Mutating a nanobody against a Bacillaceae group-specific protein

The target was a group-specific protein from Bacillaceae: MRFDEQPVTVDENVNVFAAIPEDGTVIGTATQEELQMAQELECRHLAHMRLMDSNIQIQGASYKELLQEYLEFETKSAEFWKAIYKRLDVPWEWILRIDLAHGYIYVINPFDDEVID

The starting nanobody, numbered sequentially along its chain, was: QVQLVESGGGLVQAGGSLRLSCAASRRIDSFPAMAWFRQAPGKEREFVAKINLDDGSTTYGDSVKGRFTISRDKGKNTVYLQMDSLKPEDTAVYYCAAFEMLYYSSYTGAKIYWGQGTQVTVSS

Predicted complex (target, then binder):
Amino acid sequence: MRFDEQPVTVDENVNVFAAIPEDGTVIGTATQEELQMAQELECRHLAHMRLMDSNIQIQGASYKELLQEYLEFETKSAEFWKAIYKRLDVPWEWILRIDLAHGYIYVINPFDDEVID
Amino acid sequence: QVQLVESGGGLVQAGGSLRLSCAASRRIDSFPAMAWFRQAPGKEREFVAKINLDDGSTTYGDSVKGRFTISRDKGKNTVYLQMDSLKPEDTAVYYCAAFEMLYYSSYTGAKIYWGQGTQVTVSS
Repeated sequence: MRFDEQPVTVDENVNVFAAIPEDGTVIGTATQEELQMAQELECRHLAHMRLMDSNIQIQGASYKELLQEYLEFETKSAEFWKAIYKRLDVPWEWILRIDLAHGYIYVINPFDDEVID
Repeated sequence: QVQLVESGGGLVQAGGSLRLSCAASRRIDSFPAMAWFRQAPGKEREFVAKINLDDGSTTYGDSVKGRFTISRDKGKNTVYLQMDSLKPEDTAVYYCAAFEMLYYSSYTGAKIYWGQGTQVTVSS
């Protein structure tokens, strides 16, 4: 799976979520605070990815600190998204994305025939 | 890899009860949610019930609301579906599902693990 792709597991026998909107359907708008948090989390995520791609040799103690920071990022991302799902009353099955430029929150439908890389 | 094993299906008369079990090979509190689905011959797979494993909140499909109860036992690593007041229309293969949600900065993702299914047959 490429880093810029959303992880989706698809079983041909299992399009059981017929209520998933068409790919790209906007279902809400991020609040100003949500958009700022998403942008902050994106910066942290990109920083971690750049460190993992670097040729810098990481010492054992520094590696543990880096791992702890990444786990904090994952925890904050989960808390952030869980709040959005609750605020918008969105089924937990839906895959969401925020347009960081405009704040639109929209659905990714992996079963939609018009979904192209 | 996660394995889900359903059990407790069988033949029952209308108005009767059954309890389905779903044992997971990984701790169930590592999933945000688990659910039951069912599929009757010639029909699409239908949502039956789900449980949020953080707070225990539950959601039901309209056709089973008030008759079925989803629950959990973290100690046995198992999710249950108590099915009461069974009708012939409840006849189906019942599937357990576990959902692994992935949360990133600007997007989310999902992975779904399915069990093999257990047959429930309700006779009149």

All structures and changes in binding described here were computed, and none was checked by experiment.

The first design carried Asn52Glu in CDR2 and was expected to be a much stronger binder than the start. Asn52 had made no lasting contact, whereas glutamate formed a hydrogen bond with target Trp92. Its longer reach probably allowed this bond, which seemed to outweigh the nearby negative charge of target Glu93. This design became the running best.

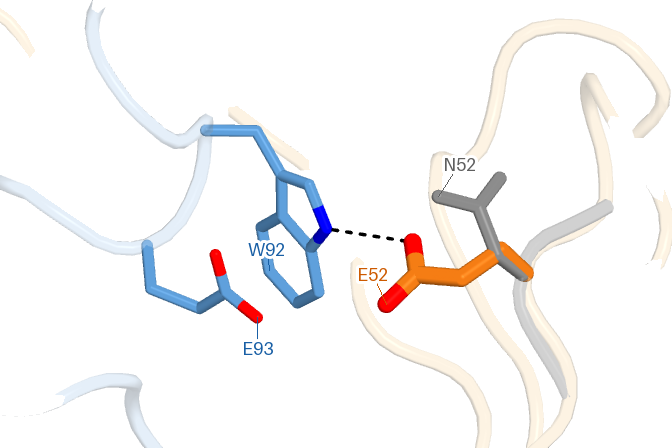
Asn52Glu beside target Trp92 and Glu93, with the old side chain gray, the new one orange and target residues blue. The close-ups each come from a single predicted structure, whose polar contacts are dashed; the text follows the consensus of the predictions, so the two can differ.

Ile112Phe, in CDR3, was predicted to destabilize the complex. Isoleucine had only grazed target Asp11 and Phe17; phenylalanine lay against target Phe111 instead, and the nanobody shifted. Although packing was gained on target Phe17 and Ile95, the larger ring may have forced a poorer overall fit. Ile112 stayed.

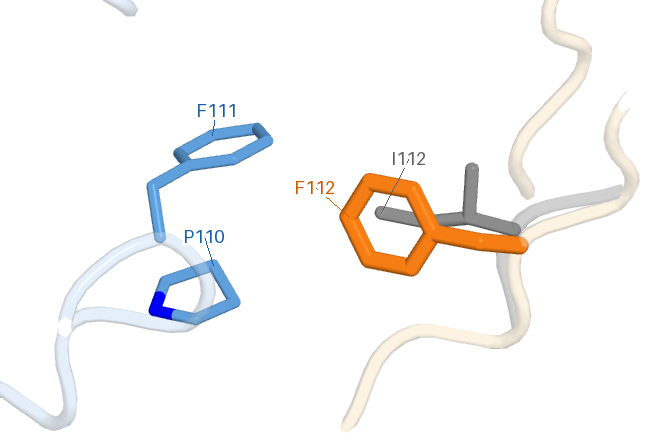
Ile112Phe near target Pro110 and Phe111.

Pairing Tyr103Leu/Ser106Pro in CDR3 gave what was expected to be a far weaker binder, with no reliable binding position. Tyr103 had rested on target Ser77, Ala78, Trp81 and Lys82 in a helix, while Ser106 had hydrogen-bonded, backbone to backbone, with target Ile98. Leucine lacks a flat ring and proline lacks a backbone NH, so either could have been responsible. Both were dropped.

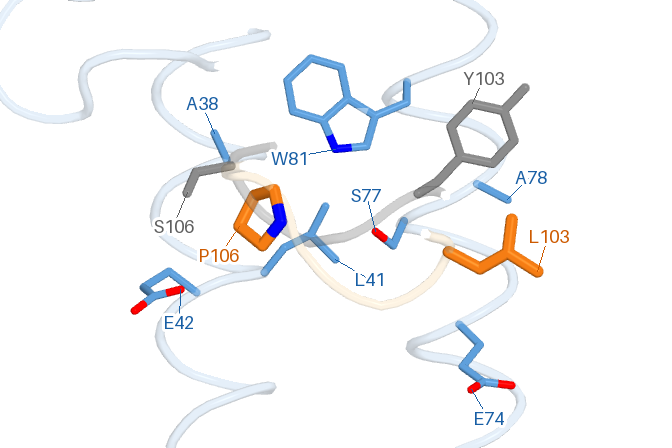
Tyr103Leu/Ser106Pro with target residues including Leu41, Glu42, Ala78 and Trp81.

With Glu52Asn/Leu53Ile in CDR2, the prediction was a less stable complex. The restored asparagine merely brushed target Trp92, and the nanobody moved. Position 53 had no persistent contact with either side chain. Given the first design, the lost hydrogen bond was the likelier cause, and the running best was retained.

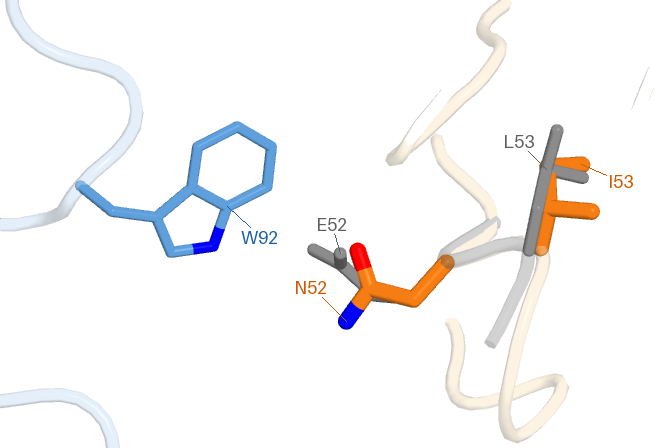
Glu52Asn/Leu53Ile near target Trp92.

Pro32Trp, in CDR1, was predicted to destabilize the complex severely. Proline had sat against target Trp92, but with tryptophan the nanobody could not be placed with confidence. The bulky indole may not have fitted where the compact ring had been, and the mutation was discarded.

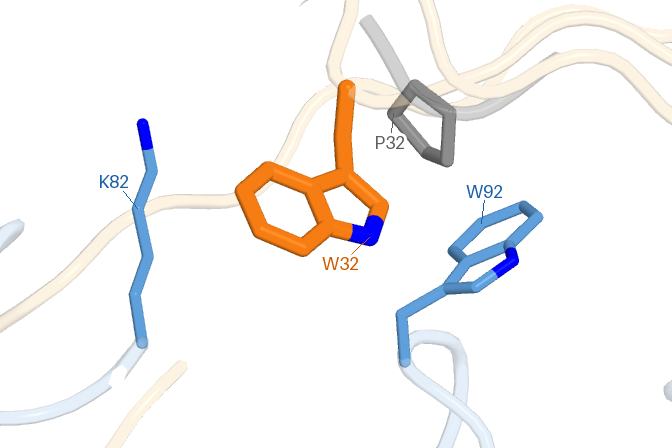
Pro32Trp with target Lys82 and Trp92.

The design with Phe99Pro in CDR3 was expected to be a stronger binder. Phenylalanine had touched target Val16 and Trp92, whereas proline touched Phe17 and Trp92. Nanobody Ala35, Phe37 and Ile112 also gained contact with target Phe17, suggesting that the smaller residue let this aromatic ring settle among them. This became the running best, now carrying Glu52 and Pro99.

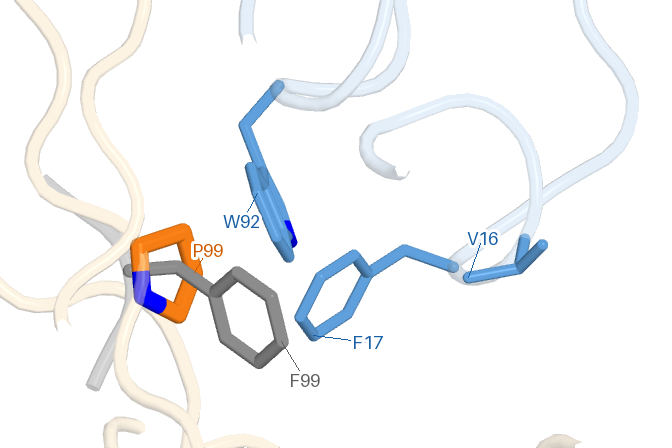
Phe99Pro among target Val16, Phe17 and Trp92.

Lys50His/Pro99Trp, spanning CDR2 and CDR3, was predicted to make the complex far less stable. Lys50 had formed a salt bridge with target Glu93 and a hydrogen bond to the backbone of target Phe17. Histidine kept neither, instead lying against Phe17 and Trp92, as did the new tryptophan. Nanobody Ile112 also left target Asp11 and Val14. Lost polar bonds and added bulk were both plausible causes, and neither mutation was kept.

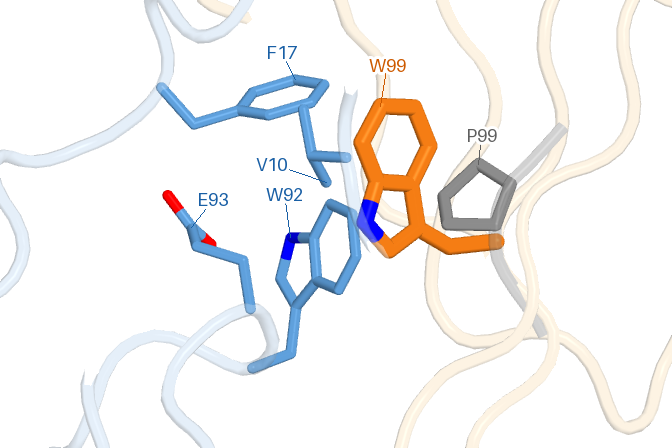
Pro99Trp with target Val10, Phe17, Trp92 and Glu93.

Tyr103Phe/Ser105Pro in CDR3 left the predicted stability about the same. Phenylalanine preserved the tyrosine's contacts with the target helix, suggesting that the ring mattered more than the hydroxyl. Proline gave up the serine's hydrogen bonds to target Glu42 and Trp81, but added packing on target His45 and Phe73, while nanobody Tyr104 left His45. These gains and losses may have cancelled, and the running best stood.

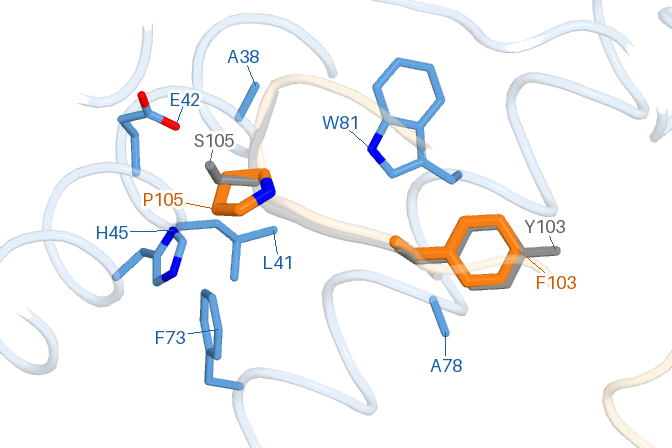
Tyr103Phe/Ser105Pro with target residues including Glu42, His45, Phe73 and Trp81.

Tyr107Phe, also in CDR3, was expected to bind about as well as the running best. The ring stayed against target Val8 and Arg97 but lost Pro7. The hydroxyl had made no hydrogen bond to the target and appeared dispensable. The design was not adopted.

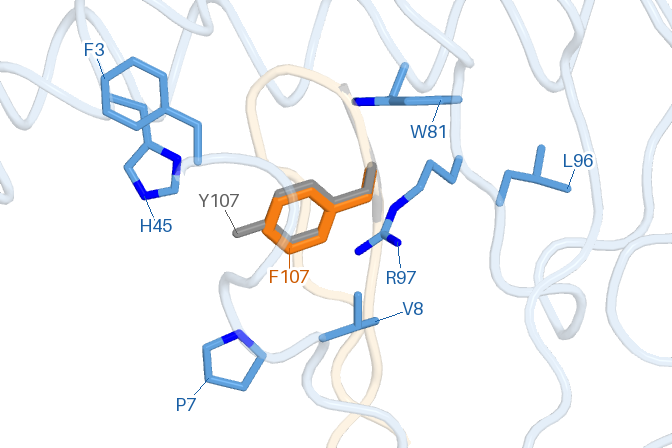
Tyr107Phe with target residues including Pro7, Val8 and Arg97.

Pro32Ser in CDR1 yielded what was expected to be a weaker binder. Both side chains touched target Trp92, so the contacts did not explain the difference. Since tryptophan had also fared poorly here, proline's rigidity or compact nonpolar surface may have mattered. Pro32 remained.

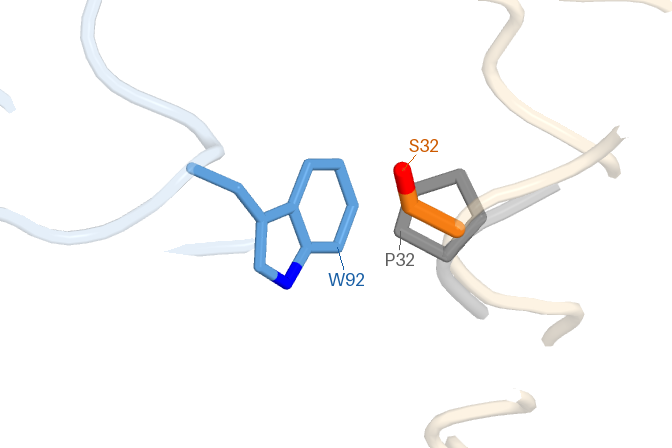
Pro32Ser beside target Trp92.

For Tyr103Glu in CDR3, a large destabilization was predicted. The tyrosine's packing along the target helix gave way to a model with no dependable binding position, and the design was set aside. Together with the phenylalanine and leucine designs, this suggested that the surface around target Ala78 and Trp81 suited an aromatic ring, which a flexible, charged side chain could not replace.

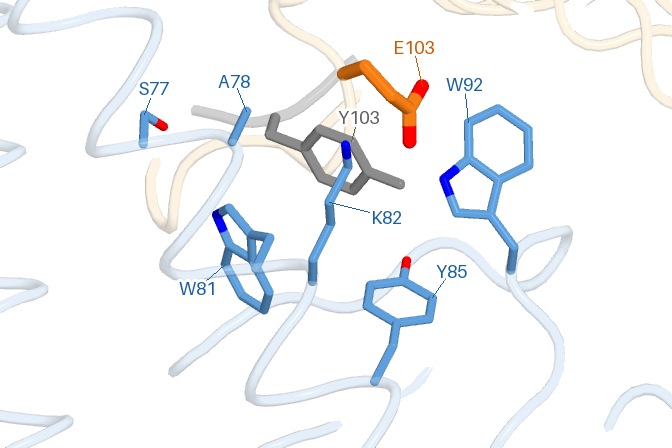
Tyr103Glu with target residues including Ser77, Ala78, Trp81 and Lys82.

The CDR3 pair Tyr107Phe/Ala110Leu was predicted to stabilize the complex. Phe107 kept only target Arg97 as a partner. Ala110 had shared a backbone hydrogen bond with target Thr9, whereas leucine packed against target Trp92. Nanobody Met101 also gained contact with target Tyr85, and Tyr104 lost target His45. Because Tyr107Phe alone had been neutral, the gain probably came from leucine covering more nonpolar surface on Trp92. Both mutations joined the running best.

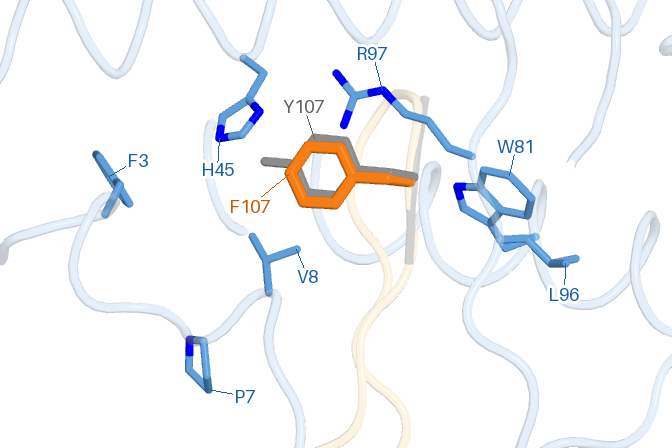
Tyr107Phe with target residues including Pro7, Val8 and Arg97.

The design bearing Glu52Lys in CDR2 was expected to be a much weaker binder. Lysine might have been attracted to target Glu93, but it found no steady partner, and the hydrogen bond to target Trp92 disappeared. New CDR3 contacts with target Thr9 and Asn13 did not compensate. Lysine cannot accept a hydrogen bond and asparagine is shorter, so the position appeared to need an acceptor with enough reach. Glu52 was kept.

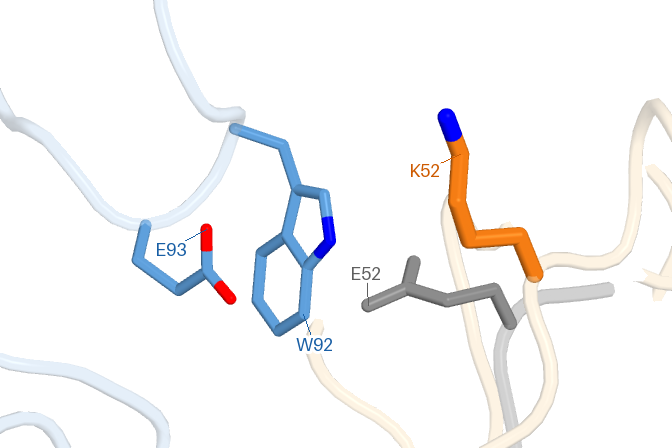
Glu52Lys near target Trp92 and Glu93.

Gly109Pro in CDR3 was predicted to destabilize the complex sharply. Glycine had just skimmed target Ile95, and proline added only a faint contact with target Val8, while nanobody Ser105 lost its backbone hydrogen bond to target Trp81. The loop may have needed a backbone shape open to glycine but closed to proline. The running best was unchanged.

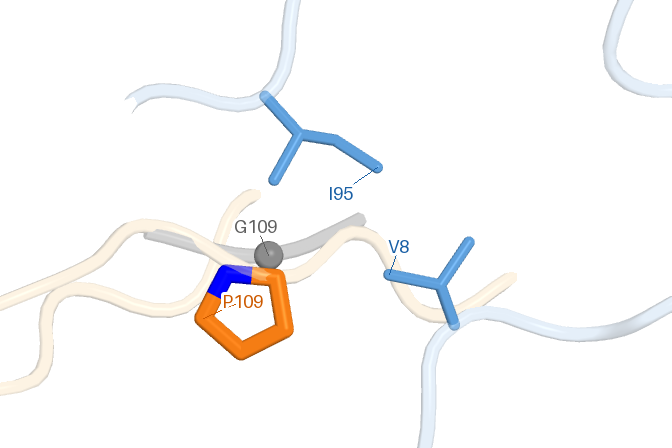
Gly109Pro beside target Val8 and Ile95.

A far less stable complex was predicted for Lys50Trp in CDR2. Tryptophan traded the lysine's salt bridge and hydrogen bond for packing on target Val16, Phe17 and Trp92. The nanobody shifted, pulling its Phe37 and Pro99 off target Phe17 and its Met101 off target Tyr85. Extra nonpolar surface apparently could not replace the polar bonds, and the design was dropped.

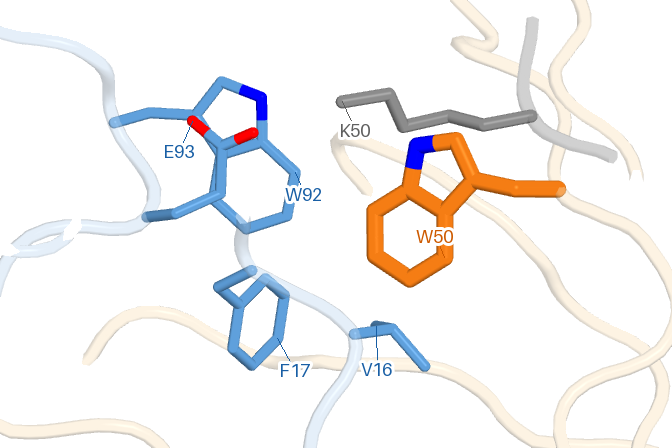
Lys50Trp among target Val16, Phe17, Trp92 and Glu93.

Lys50Ile, at the same position, was expected to give a much weaker binder. Isoleucine touched only target Trp92, the nanobody moved, and its Pro99 lost target Phe17. Histidine, tryptophan and isoleucine differ in shape, yet all lost the bonds to target Glu93 and the Phe17 backbone, which pointed to lysine's charged tip as the important feature. Lys50 stayed.

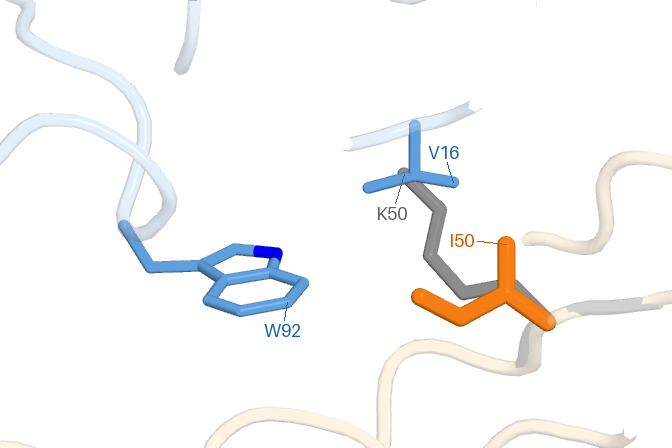
Lys50Ile near target Val16 and Trp92.

The best design overall carried Asn52Glu/Phe99Pro/Tyr107Phe/Ala110Leu and was expected to be a far stronger binder than the start, with a confidently modelled interface. Its sequence was: QVQLVESGGGLVQAGGSLRLSCAASRRIDSFPAMAWFRQAPGKEREFVAKIELDDGSTTYGDSVKGRFTISRDKGKNTVYLQMDSLKPEDTAVYYCAAPEMLYYSSFTGLKIYWGQGTQVTVSS

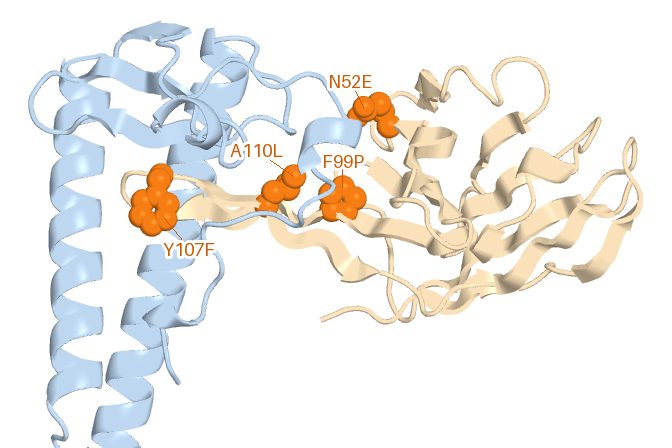
The whole final complex, with the target pale blue, the nanobody pale orange and side chains that differ from the start as orange spheres.

The predictions favored a binder that enclosed target Phe17 and Trp92 with nonpolar side chains. Nanobody Ala35, Phe37, Pro99 and Ile112 met the first, and Pro32, Ala33, Pro99, Met101 and Leu110 met the second. Beside them, the preferred polar groups were lysine at nanobody position 50, for target Glu93 and the Phe17 backbone, and glutamate at 52, as an acceptor for target Trp92.

Along CDR3, the models favored an aromatic ring at 103 against the target's Trp81 helix and glycine at 109, and they retained the backbone bonds from Ser106 and Thr108 to target Ile98 and Leu96. The hydroxyls at 103 and 107 appeared optional. The predictions argued against bulky aromatics at 32, 99 and 112, serine at 32, nonpolar residues at 50, lysine or asparagine at 52, glutamate at 103 and proline at 109.